The target is the DUF86 domain-containing protein from Actinomycetes.

Target sequence: MRRDPRTYLWDALRAVELLAEFSSGKTFADYEADAMLRSAVERQFEIVGEALNNLSKVSPYLAASMPDLPRVVASATS

Starting minibinder sequence: QNELAKERAQKLIKEAAESADALAAQLKPPPKNGSPDGDELMELIREYAESTKEIVYFALELLDEEQ

Every structure described here, like every gain, loss or tie in binding, is computed rather than measured.

The first candidate carries the binder substitution p.Glu18Asp and is predicted to bind more tightly than the starting design. On the binder's first helix, Glu18 only grazes target Arg71, whereas Asp18 forms a salt bridge with it, perhaps because the shorter side chain places the charge better. Binder Asn33 also gains a backbone hydrogen bond to target Glu32. This candidate becomes the incumbent.

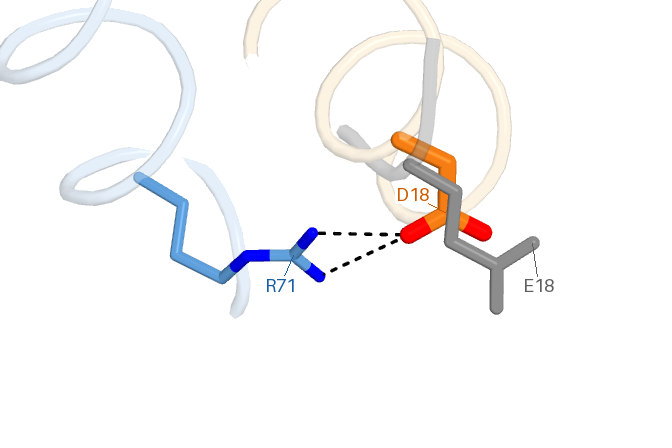
p.Glu18Asp beside target Arg71, with the old side chain gray, the new one orange and the target blue. The close-ups each come from a single predicted structure, whose polar contacts are dashed; some don't hold up in repeat predictions, and the text doesn't count them.

Due to p.Lys28Val and p.Ala59Val, the modelled interaction is undermined, and the incumbent stays. Binder loop position 28 loses its faint contact with target Ser78, while Val59, on the second helix, meets target Leu9 and Leu62 as alanine does. Binder Asp21 and Ala24 lose contacts with target Ser75, though neither substitution can be blamed alone.

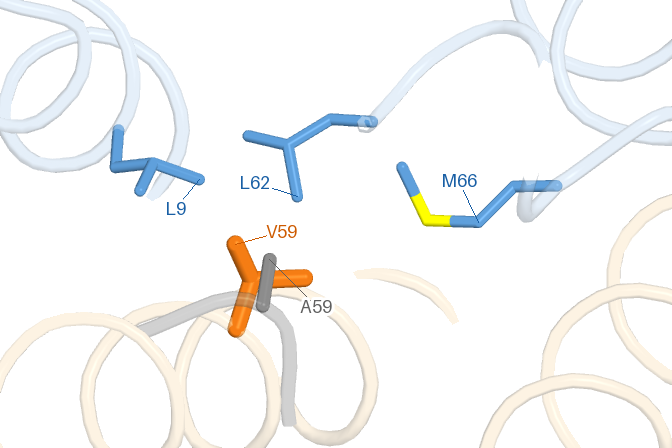
p.Ala59Val with target Leu9, Leu62 and Met66.

The p.Lys28Asn, p.Leu41Phe and p.Arg46Gln variant should bind less tightly than the incumbent. Binder Asn28 finds no lasting partner, and Phe41 keeps leucine's contacts with target Phe28 and Tyr31. Binder Gln46 trades arginine's hydrogen bonds to the target backbone at Ser23 and Lys26 for bonds to Ala20 and Ser23, possibly a poorer anchorage.

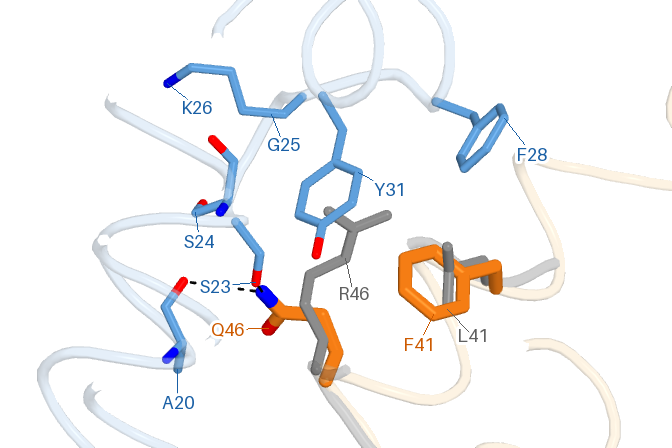
p.Arg46Gln and p.Leu41Phe with target Ala20, Ser23, Lys26, Phe28 and Tyr31.

For p.Ile45Arg, the predicted effect on binding is strongly unfavorable. Ile45, on the binder's second helix, rests against target Val41; arginine instead lies against target Tyr31 and Phe45, hydrogen bonding to the tyrosine. That bond probably cannot repay the cost of burying a charge among hydrophobic groups.

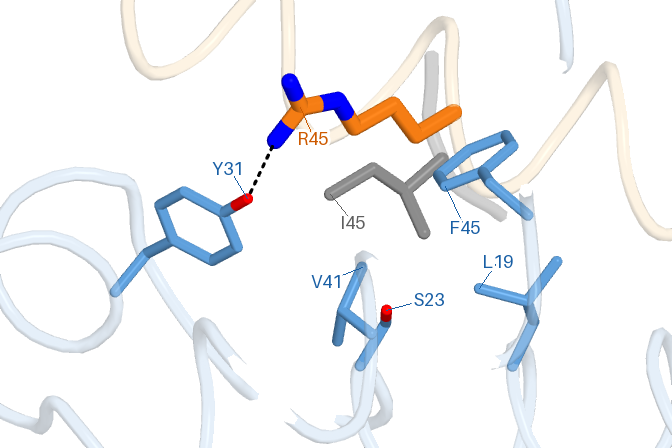
p.Ile45Arg with target Tyr31, Val41 and Phe45.

Once p.Ala24Ile, p.Pro31Ile and p.Leu63Met are made, the predicted interaction is severely weakened, and the binder cannot be placed reliably. In the incumbent, Ala24 meets target Ser75, Pro31 meets target Phe28, and Leu63 nestles among target Pro5, Arg6 and Leu62. Reshaping any of them could spoil the fit.

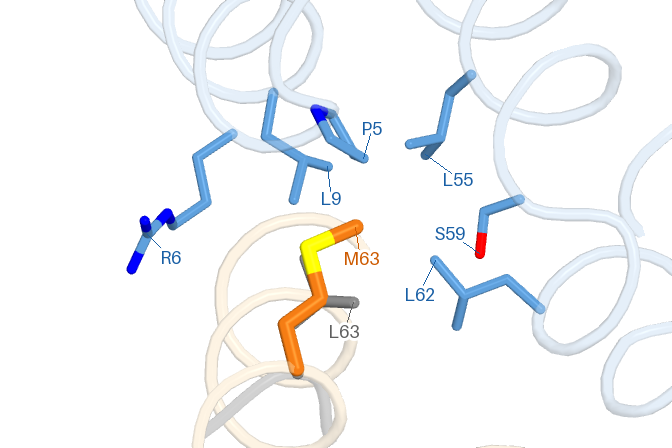
p.Leu63Met with target Pro5, Arg6 and Leu62.

Next under evaluation is p.Met42Lys, which yields a looser predicted binder than the incumbent. From the binder's second helix, Met42 covers target Lys26, Thr27, Phe28 and Tyr31, while lysine merely brushes target Ser23 and Lys26. This partly aromatic patch appears to prefer a nonpolar partner.

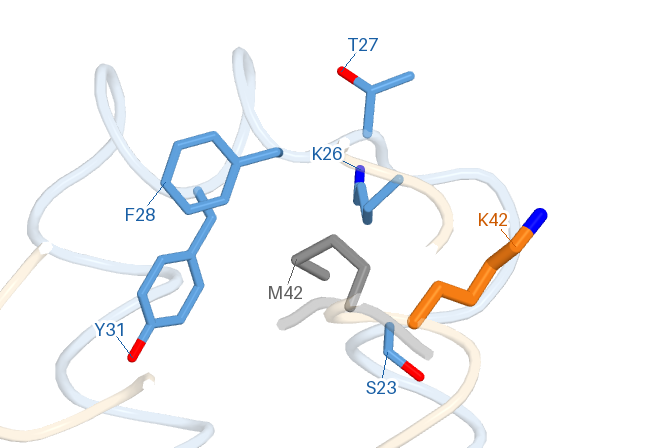
p.Met42Lys with target Ser23, Lys26, Thr27, Phe28 and Tyr31.

With p.Ala20Leu, p.Leu27Val and p.Asp39Gln, the computed interaction is badly undermined, leaving no trustworthy arrangement. The incumbent's Ala20 sits against target Phe45 and Val72, its Leu27 also touches that phenylalanine, and its Asp39 skims target Phe28. Crowding by the larger Leu20 is plausible but unproven.

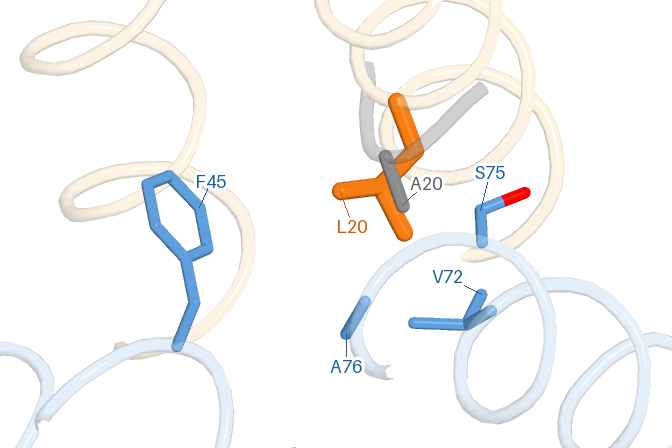
p.Ala20Leu with target Phe45, Val72 and Ser75.

The p.Ala17Pro, p.Asp39Ser and p.Leu63Arg variant is expected to bind far less tightly than the incumbent, and its placement is uncertain. Proline may distort the first helix where binder Ala17 meets target Arg71, and Arg63 would put a positive charge beside target Arg6. Binder Asp39 has little contact to lose.

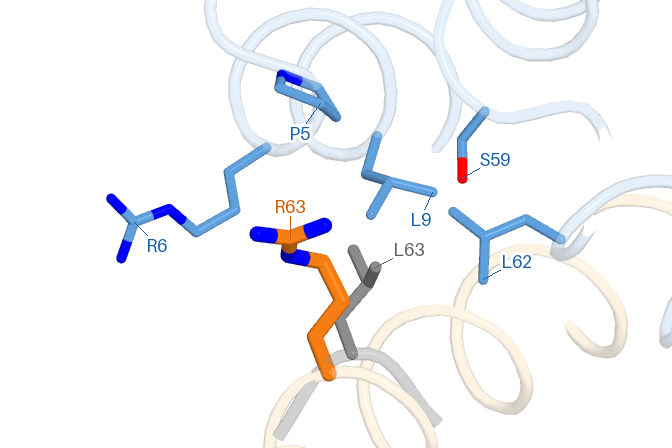
p.Leu63Arg with target Pro5, Arg6 and Leu62.

The joint effect of p.Ala16Ile, p.Tyr48Ile and p.Leu63Pro is computed to be very unfavorable, with no dependable binding geometry. Binder Ala16 hardly reaches target Val72, but Tyr48 lies against target Leu19, Phe45 and Val48. Removing that ring could leave a hollow, and proline could disrupt the second helix where Leu63 meets the target.

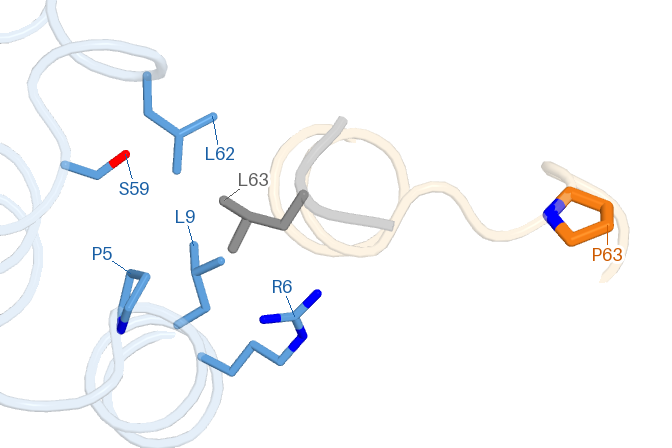
p.Leu63Pro, overlaid on the incumbent's pose, with target Pro5, Arg6 and Leu62.

Once p.Asp39Glu and p.Glu66Leu are made, the modelled interaction is strengthened, and both enter the incumbent. The longer binder Glu39 reaches target Thr27 and Phe28 and hydrogen bonds to the latter's backbone. At the other end of the second helix, Leu66 keeps the contact with target Tyr61, offering the ring a more hydrophobic neighbor. Either could supply the gain.

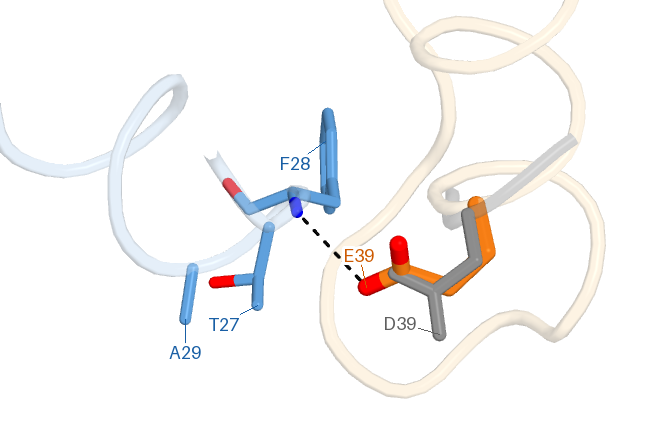
p.Asp39Glu with target Thr27, Phe28 and Ala29.

The candidate combining p.Pro31Val and p.Thr52Ile is predicted to be a looser binder than the incumbent. In the binder's loop, Val31 gives up proline's contact with target Phe28, while Ile52 still meets target Val16. The binder shifts, and its Asp18 loses the salt bridge to target Arg71, which may contribute to the decline.

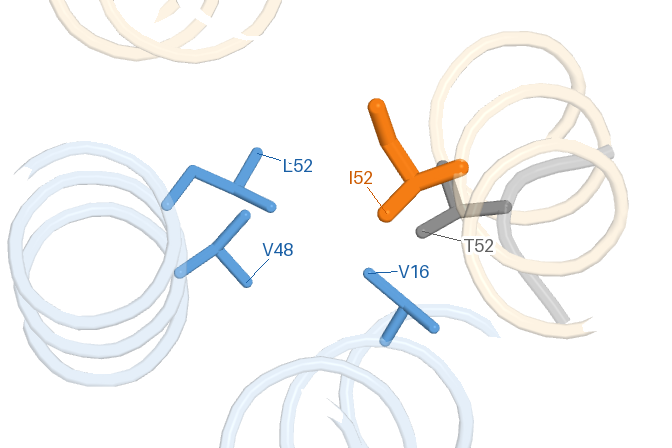
p.Thr52Ile with target Val16, Val48 and Leu52.

Due to p.Ala24Met, predicted binding is greatly undermined. Ala24, on the binder's first helix, fits against target Phe45 and Ser75; methionine meets target Ser75 and Ser78 instead. Binder Ala20 and Leu27 also part from target Val72 and Phe45, respectively, suggesting that the bulk pries this stretch away.

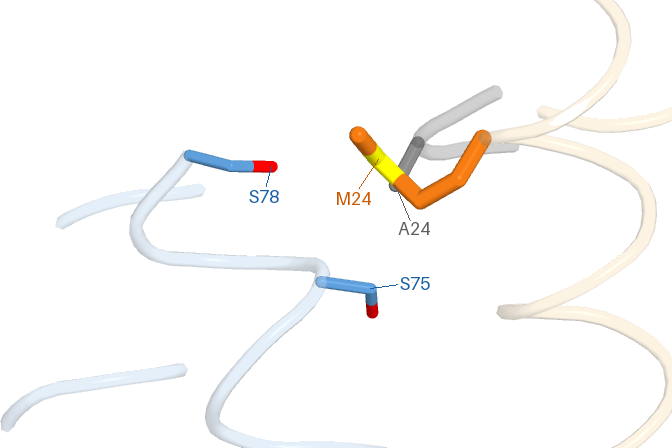
p.Ala24Met with target Ser75 and Ser78, the old binder overlaid on the new pose.

The p.Leu4Lys variant should bind about as well as the incumbent, and it is not carried forward. Neither side chain holds a contact with the target from this early position in the first helix, which likely explains the indifference.

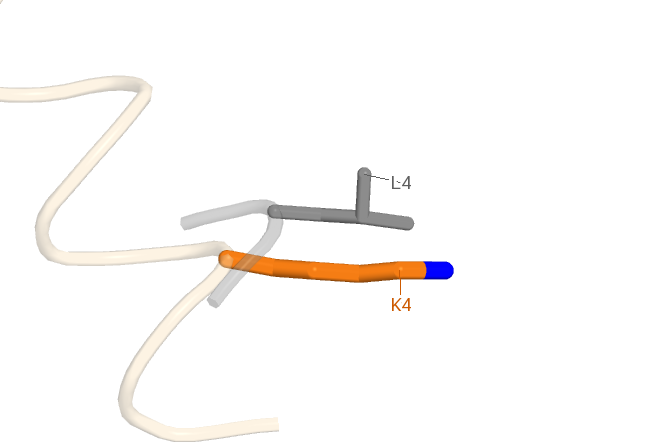
p.Leu4Lys, with no target residue near enough to draw.

For p.Lys32Ile with p.Glu39Gln, the computed effect is strongly unfavorable, and no reliable complex emerges. The incumbent's loop residue Lys32 only grazes target Phe28, whose backbone bonds to binder Glu39. Neutral glutamine may accept that bond less well, or isoleucine may disturb the loop.

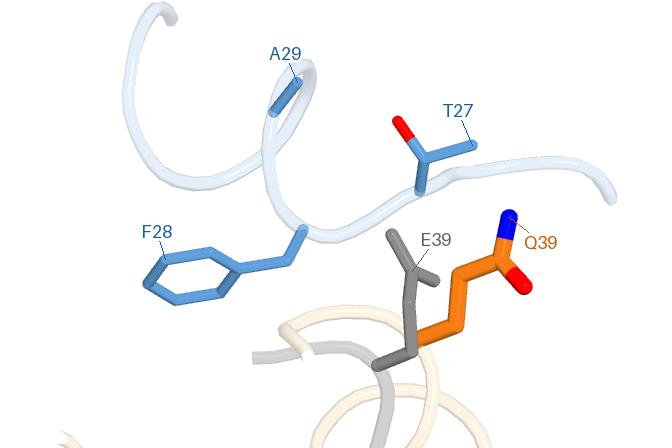
p.Glu39Gln with target Thr27, Phe28 and Ala29.

Once p.Leu23Lys and p.Ala59Phe are made, the predicted interaction is weaker than the incumbent's. Binder Lys23 abandons leucine's contact with target Phe45. Binder Phe59 adds target Ser65 and Met66 to alanine's partners, but the binder moves and its Ile13 leaves target Met66 and Asp68. The ring may gain its place at the first helix's expense.

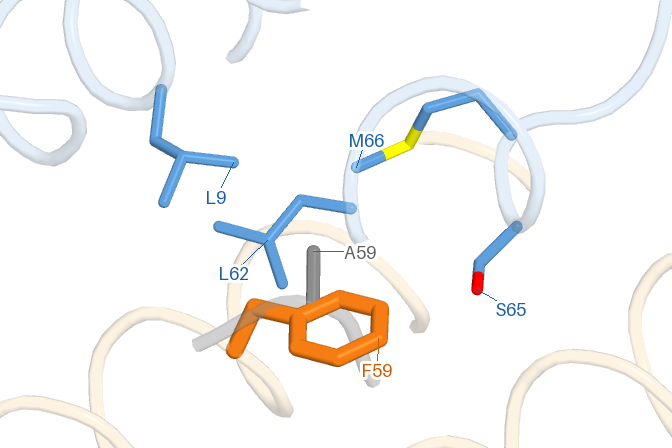
p.Ala59Phe with target Leu9, Leu62, Ser65 and Met66.

Evaluated together, p.Glu39Val, p.Arg46Thr and p.Val56Ile give a looser predicted binder than the incumbent. Binder Ile56 extends from target Leu9 to Ala12 and Leu13. However, binder positions 39 and 46 lose their bonds to the target backbone, though Thr46 bonds to target Ser23, and the salt bridges to target Arg71 disappear. These polar losses seem to outweigh the added packing.

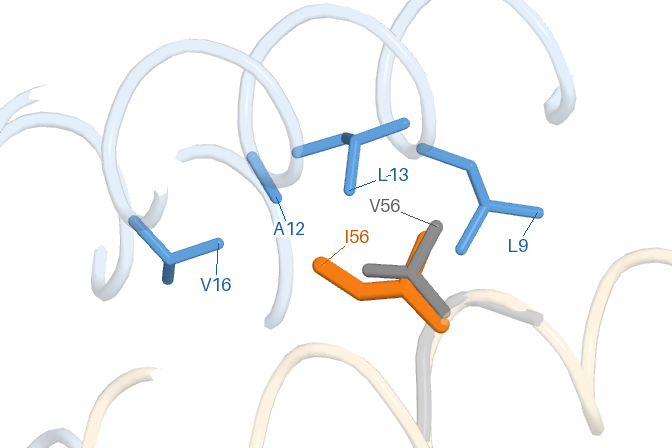
p.Val56Ile with target Leu9, Ala12 and Leu13.

With p.Leu27Gln and p.Asp64Gly, the modelled interaction is heavily undermined. Binder Gln27 exchanges leucine's hydrophobic contact with target Phe45 for a glancing one with target Ser78. Binder Gly64 removes the salt bridge to target Arg6 and may loosen the second helix. Their shares of the loss cannot be separated.

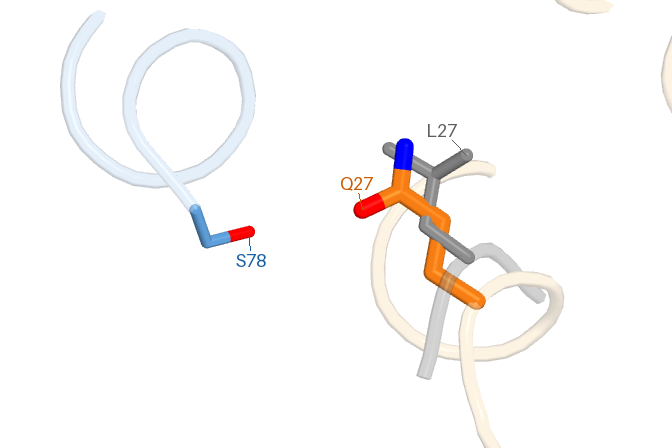
p.Leu27Gln with target Ser78, the old binder overlaid on the new pose.

The p.Ala9Leu, p.Asp21Glu and p.Met42Ile variant is expected to bind more tightly than the incumbent, and replaces it. Binder Leu9 reaches target Ser65 and Met66, where alanine has no stable partner. Binder Glu21 keeps the salt bridge to target Arg71 but drops the bond to target Ser75, and Ile42 retains target Thr27, Phe28 and Tyr31. Binder Gln10 also gains a backbone bond to target Ser65, so wider engagement of the first helix may explain the gain.

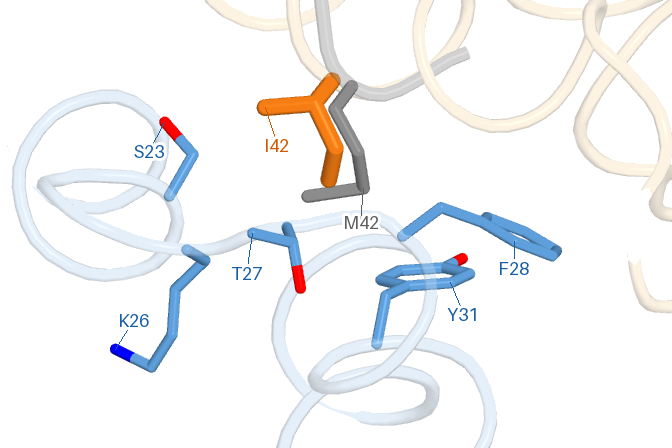
p.Met42Ile with target Thr27, Phe28 and Tyr31.

For p.Ile13Val, p.Ala16Leu and p.Leu27Arg, all on the first helix, the predicted effect is unfavorable. Binder Val13 loses target Leu69, while Leu16 settles against target Val72. Binder Arg27 stays on target Phe45 and bonds to the backbone of target Ser75. Yet binder Ala20 and Ala24 both leave that phenylalanine, suggesting a poorer overall fit.

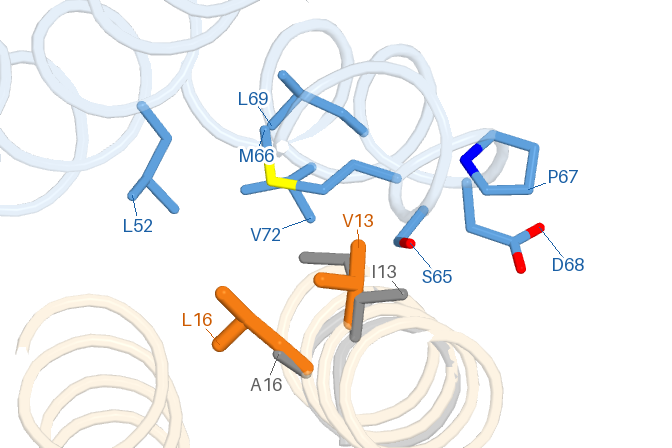
p.Ile13Val and p.Ala16Leu with target Met66, Asp68, Leu69 and Val72.

The best design carries p.Ala9Leu, p.Glu18Asp, p.Asp21Glu, p.Asp39Glu, p.Met42Ile and p.Glu66Leu. It is predicted to bind far better than the starting design, through a confidently modelled interface.

Final sequence: QNELAKERLQKLIKEAADSAEALAAQLKPPPKNGSPDGEELIELIREYAESTKEIVYFALELLDELQ

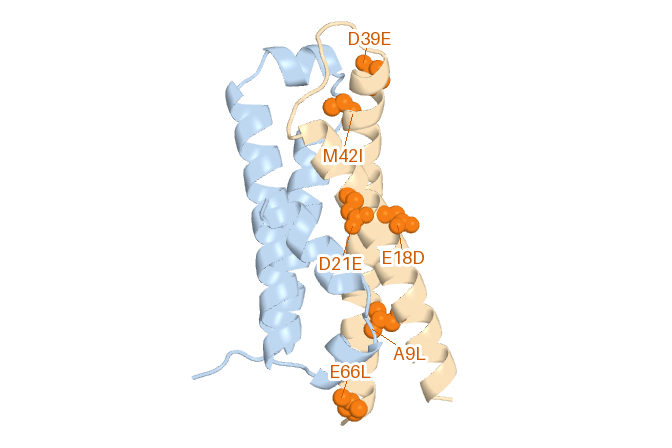
The final complex, with the target pale blue, the binder pale orange and side chains that differ from the start as orange spheres.

The predictions favor two binder helices with a close-fitting hydrophobic face, supported by acidic side chains. Single substitutions give the clearest guidance: aspartate at binder position 18 for target Arg71, a small residue at 24 beside target Phe45 and Ser75, and nonpolar residues at 42 and 45 for target Phe28, Tyr31 and Val41. Position 4 tolerates lysine.

Less certainly, since the evidence comes from combined substitutions, they favor leucine at binder positions 9 and 66, glutamate at 39 for the backbone of target Phe28, and acids at 21 and 64 for target Arg71 and Arg6. They also support keeping binder Ile13, Ala20, Leu23, Leu27, Pro31, Arg46, Tyr48 and Leu63. They disfavor positive charge on the hydrophobic face, proline within the helices, and extra bulk at the snug alanines 20, 24 and 59, where a larger side chain may cost more contact elsewhere than it adds.